# A nanobody against the helices and loop of a DUF5071 protein

A proline set within a helix was the most distinctive residue of this site on the DUF5071 domain-containing protein from Flavobacterium. Nearby lay lysines, an isoleucine and a loop carrying a leucine between acidic residues. All structures and binding outcomes here were computed, and none was tested in the laboratory.

Target sequence: MNNEDLIPRDKEDLDFIERLKNKSIIEIKEIIPRLLVWLQDGNWPQATPIMKYFQPHVNEIDSELVEILKGNDPSWKYHIINGLLKNSPAKLNENLIAVLRELAQNPSIADQEEEINLLSEEVLNDLE

Starting nanobody: EVQLVESGGGLVQAGGSLRLSCVASGITISNDIMAWYRQPPGNERDWVATIDGDYIAYADSVKGRFTVSRDNAKNTLYLQMNSLEPEDTATYYCWDFDNDIWGQGTLVTVSS

Residues are numbered sequentially along each chain, not by an antibody scheme. Each variant was made from the parent, the best design up to that point, and replaced it only by outperforming it in silico.

In the starting model, the nanobody's F97, in CDR3, lay against the target's proline, P49, along with I17, K21 and K52, and its backbone hydrogen-bonded to K21. Its neighbor D98 formed a salt bridge with K52. In CDR1, I33 also touched P49, while T50, Y55 and A57 of CDR2 gathered around the target's L14.

## The CDR3 contact and the loops beside it

With Y55H/F97Y, predicted affinity fell sharply. Y55 had rested on the target's L14 and P45, and F97 between I17, K21, P49 and K52, but the variant could not be placed reliably. Both positions stayed aromatic, so keeping rings was not enough.

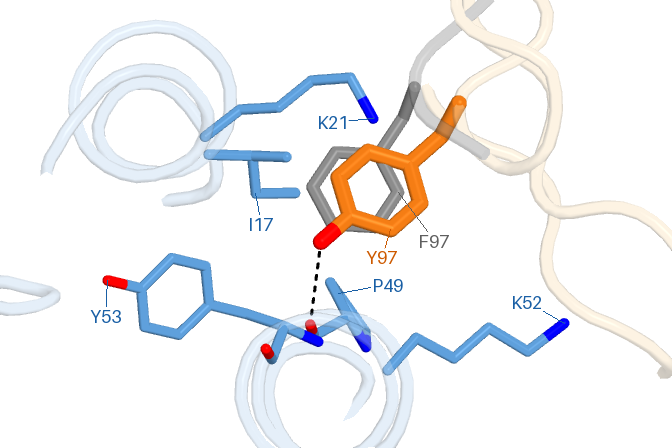
F97Y is shown near the target's I17, K21, P49, K52 and Y53, with the old side chain gray, the new one orange and target residues blue. The close-ups each come from a single predicted structure, whose polar contacts are dashed; the description keeps to bonds found in a majority of the models.

D32E/F97I also underperformed badly in silico. D32, in CDR1, had made no lasting contact, whereas isoleucine replaced the flat, well-surrounded ring of F97 with a branched chain. That made position 97 the likelier cause, though no dependable complex emerged to show it.

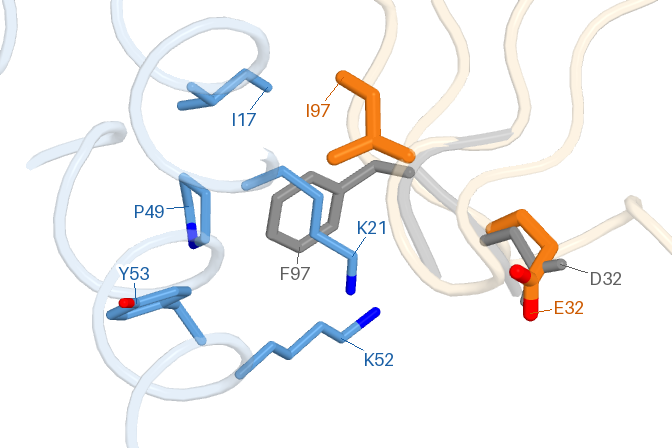
D32E/F97I is overlaid on the parent's pose, near the target's I17, K21, P49, K52 and Y53.

Predicted binding was greatly reduced by I33P/A57I/F97L, which left the pose undefined. The swaps put a rigid proline where I33 had met the target's P49, added bulk beside its L14 and removed the CDR3 ring. Any of them could have contributed.

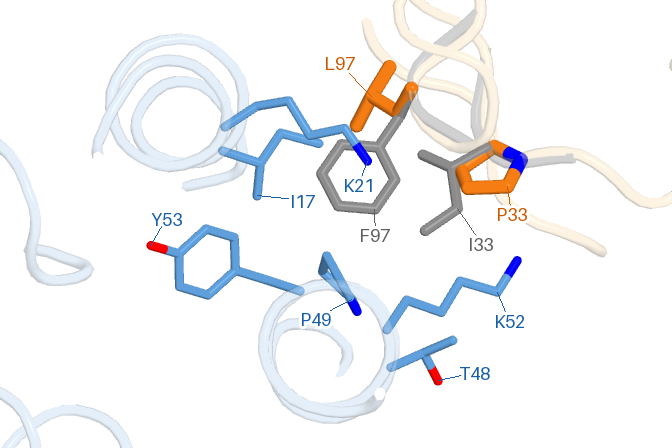
I33P and F97L are placed on the parent's pose beside the target's I17, K21, T48, P49, K52 and Y53.

N31Q/D52E/F97L was expected to hurt binding severely. N31 had only grazed the target's K52, and D52 its P45, T48 and P49. Each was lengthened without changing character, while leucine again replaced the ring. With no reliable model, their effects could not be separated.

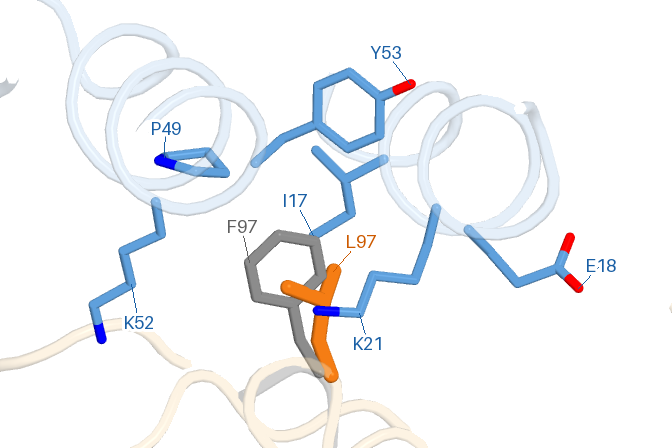
F97L appears on the parent's pose among the target's I17, E18, K21, P49, K52 and Y53.

F97Y alone caused a large decrease in predicted affinity. One added hydroxyl, on the ring facing the target's I17, K21, P49 and K52, cost this parent its defined pose, for reasons the contacts did not reveal. The first variant's decline therefore need not have involved Y55H.

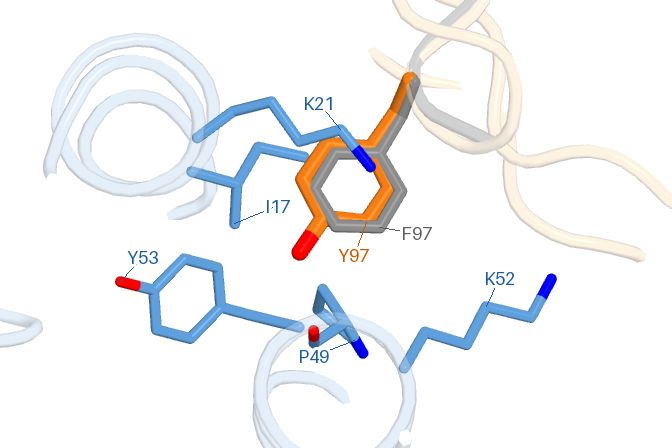
F97Y is superimposed on the parent's pose with the target's I17, K21, P49, K52 and Y53.

For Y55M, predicted affinity fell steeply and no convincing complex formed. Methionine is hydrophobic but flexible, and it may have been a poor substitute for a rigid ring against the target's L14 and P45.

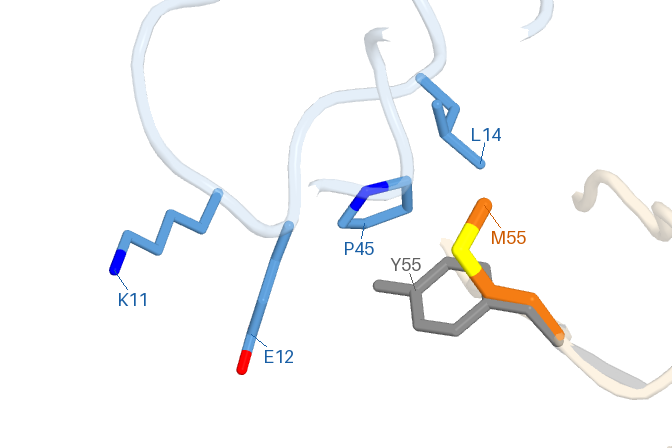
Y55M is set on the parent's pose near the target's K11, E12, L14 and P45.

I33L/F97L underperformed the starting design by a wide margin in silico. Both original residues had touched the target's P49, and their replacements gave no settled pose. Since both positions remained nonpolar, shape seemed to matter here as well as hydrophobicity.

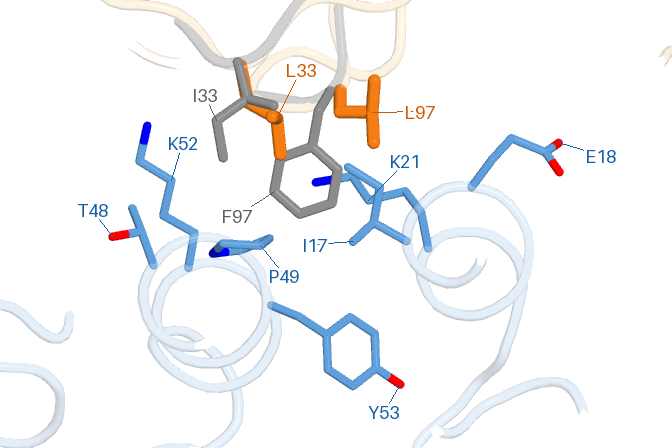
I33L/F97L is overlaid on the parent's pose with the target's I17, E18, K21, T48, P49, K52 and Y53.

## CDR2 along the leucine and proline surface

With T50V/D52I/I56T, predicted affinity rose, and this variant became the parent. V50 kept threonine's contact with the target's L14, and position 56 still made no steady contact. Where D52 had merely brushed the target, I52 packed against L14, T48 and P49. In CDR1, N31 gained a backbone hydrogen bond to the target's K52 and I33 reached the same lysine, while A57 drew away from L14. Replacing a charge with hydrocarbon on this largely nonpolar surface was a plausible explanation, but no swap was tested alone.

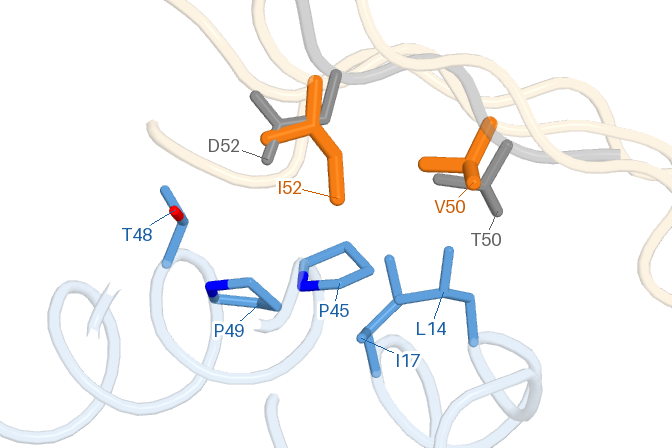
T50V and D52I are shown with the target's L14, I17, P45, T48 and P49.

V50L/Y55I decreased predicted affinity. L50 still met the target's L14, but I55 kept only P45 of tyrosine's partners. The nanobody's I52 traded L14 for P45, and A57 regained L14. The larger residue at 50 or the missing ring at 55 may have worsened the fit.

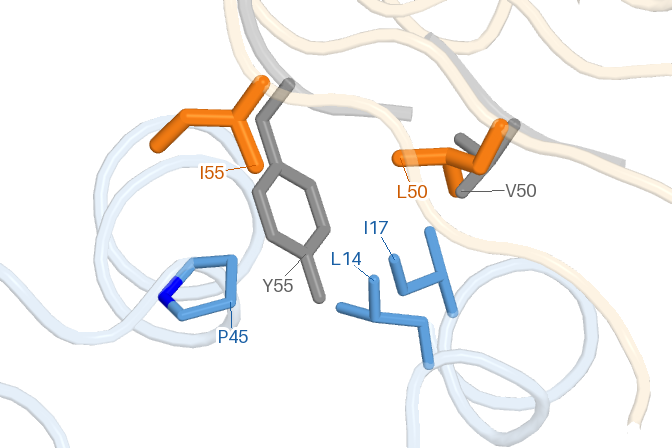
V50L/Y55I is shown beside the target's L14, I17 and P45.

## CDR3 and its neighbors around the lysines

Predicted binding was much reduced with F97L/D100N, and the pose was lost. Both F97 and D100 had lain against the target's K21, so the variant removed a ring and a negative charge from around one lysine. Either loss might have mattered.

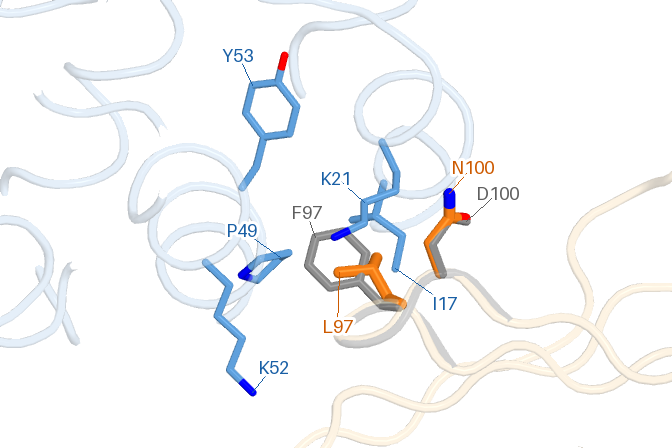
F97L/D100N is laid on the parent's pose near the target's I17, K21, P49, K52 and Y53.

I33M/V50T/Y55T was expected to hurt considerably. In the parent, I33 had covered the target's T48, P49 and K52, V50 its L14, and Y55 its L14 and P45. A flexible methionine and two small polar threonines probably offered these surfaces less, although the model was too uncertain to tell.

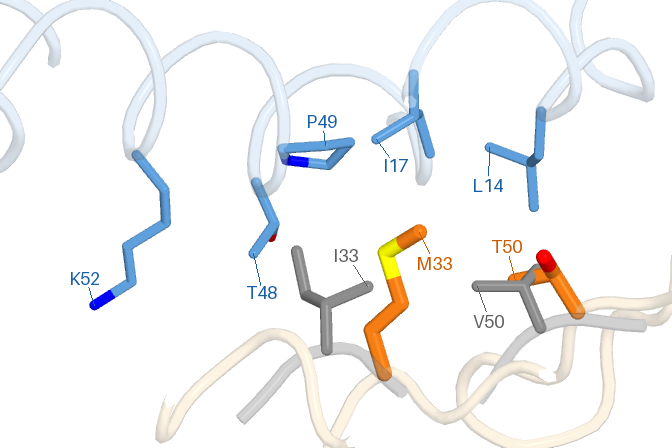
I33M and V50T are shown with the target's L14, I17, T48, P49 and K52.

When F97Y was made in this parent, predicted binding was essentially unchanged, and the swap was not kept. Y97 preserved all the phenylalanine's contacts and added a hydrogen bond to the backbone of the target's P49. The hydroxyl was now tolerated, but its new bond brought no clear gain.

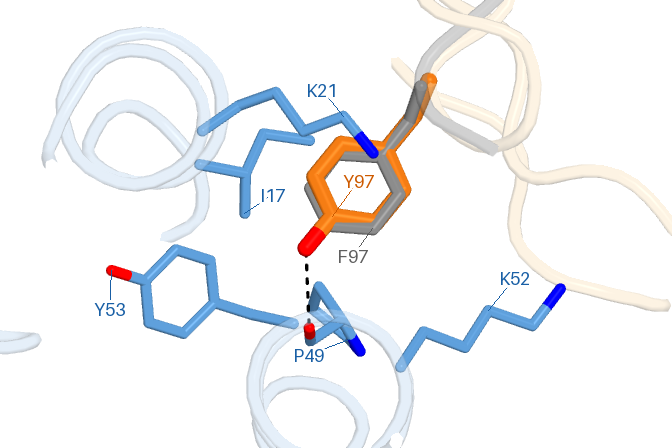
F97Y is shown among the target's I17, K21, P49, K52 and Y53.

Y55I/D100K sent predicted affinity far below the parent's, with no credible pose. It took the ring away from the target's L14 and P45 and put a positive charge where D100 had met the target's K21. Repulsion between the lysines was possible but unproven.

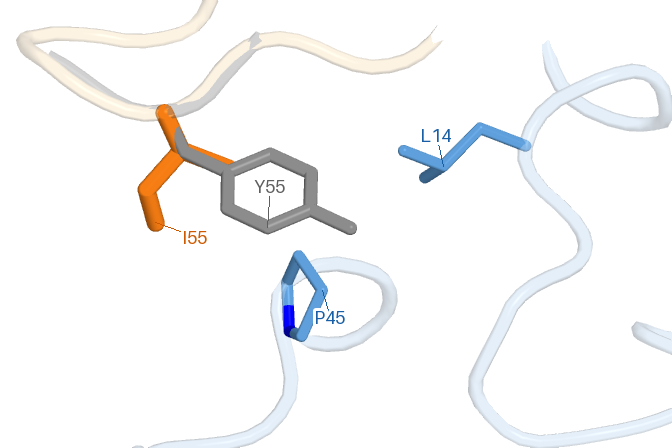
Y55I is superimposed on the parent's pose beside the target's L14 and P45.

## The CDR2 edge at L14

A57I alone strongly decreased predicted affinity. Alanine had scarcely reached the target's L14, and isoleucine packed against it. However, the nanobody's I52 lost L14 and P49 while gaining P45, Y55 lost L14, and framework D46 came close to the like-charged D15 of the target. The extra bulk apparently made one contact by displacing its neighbors.

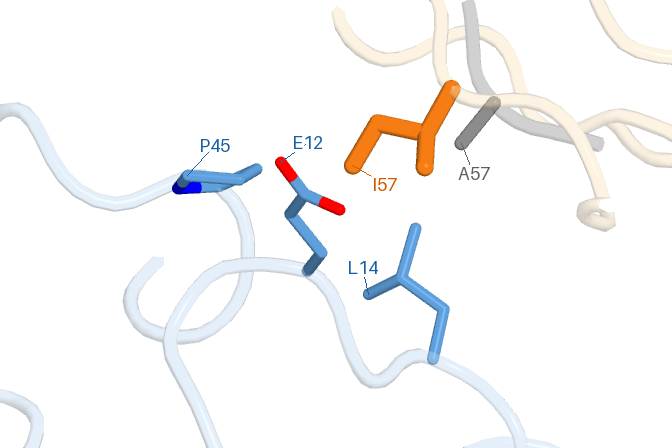
A57I is shown near the target's E12, L14 and P45.

Y55H/A57G outperformed the parent in silico and took its place. H55 kept the target's P45 but gave up L14, as did the nanobody's I52, and G57 remained at the fringe of L14. The contacts did not explain the gain. Smaller residues may have let CDR2 settle more comfortably, but neither swap could be credited separately.

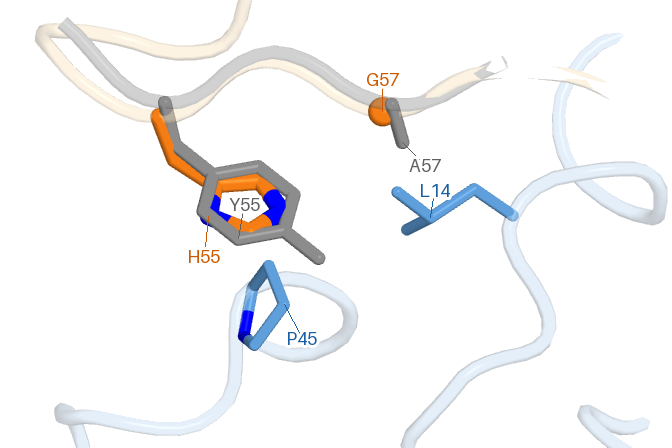
Y55H/A57G is shown with the target's L14 and P45.

## Position 97 and the target's helices

With F97D, predicted affinity dropped drastically and the pose was no longer dependable. An acid might seem suited to the target's K21 and K52, but F97 had also covered I17 and P49. Lysines have long hydrocarbon stems, and this site probably needed a broad packing surface more than a countercharge.

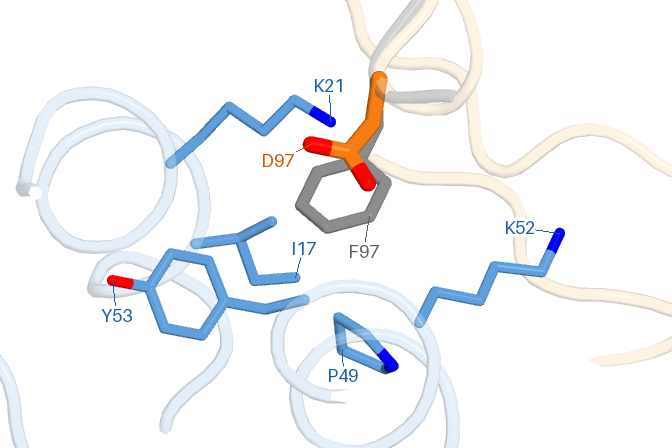
F97D is overlaid on the parent's pose among the target's I17, K21, P49, K52 and Y53.

Made in the parent carrying H55 and G57, F97Y increased predicted affinity and was carried forward. Y97 retained the ring's packing and the backbone hydrogen bond to the target's K21, and now hydrogen-bonded to the backbones of both P49 and Y53. The same swap had thus been harmful, neutral and helpful in successive parents, which suggested that the hydroxyl paid off only when the rest of the nanobody positioned it well.

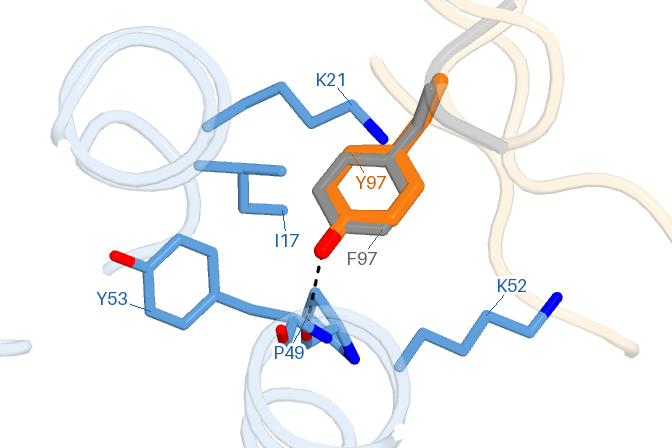
F97Y is shown next to the target's I17, K21, P49, K52 and Y53.

H55N/G57L/Y97Q greatly reduced predicted binding and gave no reliable complex. It removed the ring on the target's P45, restored bulk beside its L14 and replaced the CDR3 ring with an amide. Each swap resembled an earlier unfavorable one, but their shares were unknown.

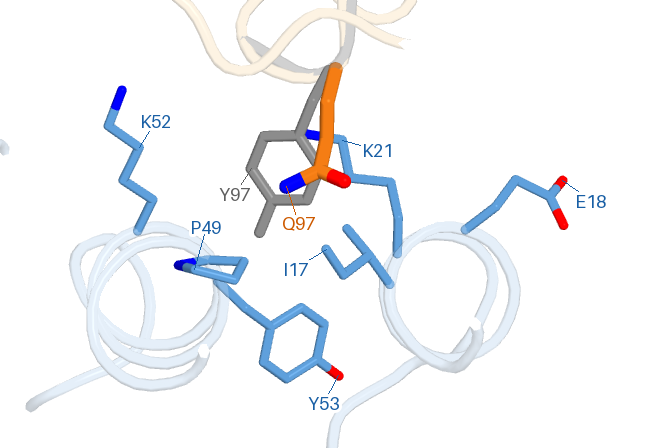
Y97Q is placed on the parent's pose with the target's I17, E18, K21, P49, K52 and Y53.

## What the target asks of a binder

The best design carried T50V/D52I/Y55H/I56T/A57G/F97Y. It far outperformed the start in silico, though its interface was modelled with only moderate confidence.

Final nanobody: EVQLVESGGGLVQAGGSLRLSCVASGITISNDIMAWYRQPPGNERDWVAVIIGDHTGYADSVKGRFTVSRDNAKNTLYLQMNSLEPEDTATYYCWDYDNDIWGQGTLVTVSS

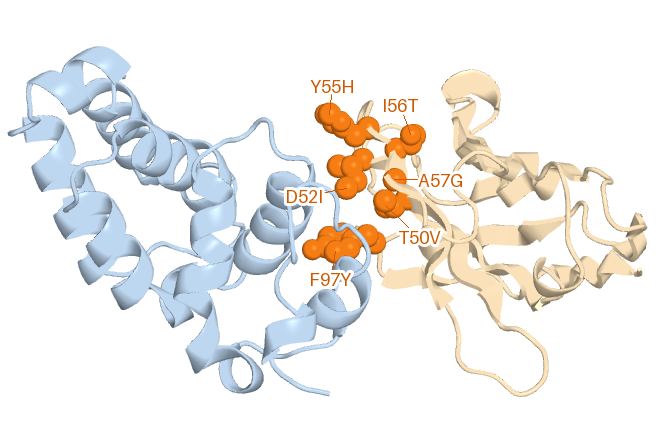
The whole final complex is shown with the target pale blue, the nanobody pale orange and the side chains that differ from the start as orange spheres.

The predictions favored an aromatic ring at nanobody position 97, against the target's I17, K21, P49 and K52, with tyrosine preferred only after CDR2 had been remodelled. They favored nonpolar I33 and I52 over the target's T48 and P49, compact V50 on L14, and a ring at 55 on P45, best as histidine paired with glycine at 57.

Other contacts persisted without being tested singly. The nanobody's W47 lay on the target's L14 and D15, W95 on I17, E18 and K21, and Y37 and W102 on E18. Acidic D98 and D100 met the target's K52 and K21, respectively.

The predictions argued against bulk at 57, against variants lacking a ring at 55 or 97, and against placing an acid at 97 merely because lysines were near.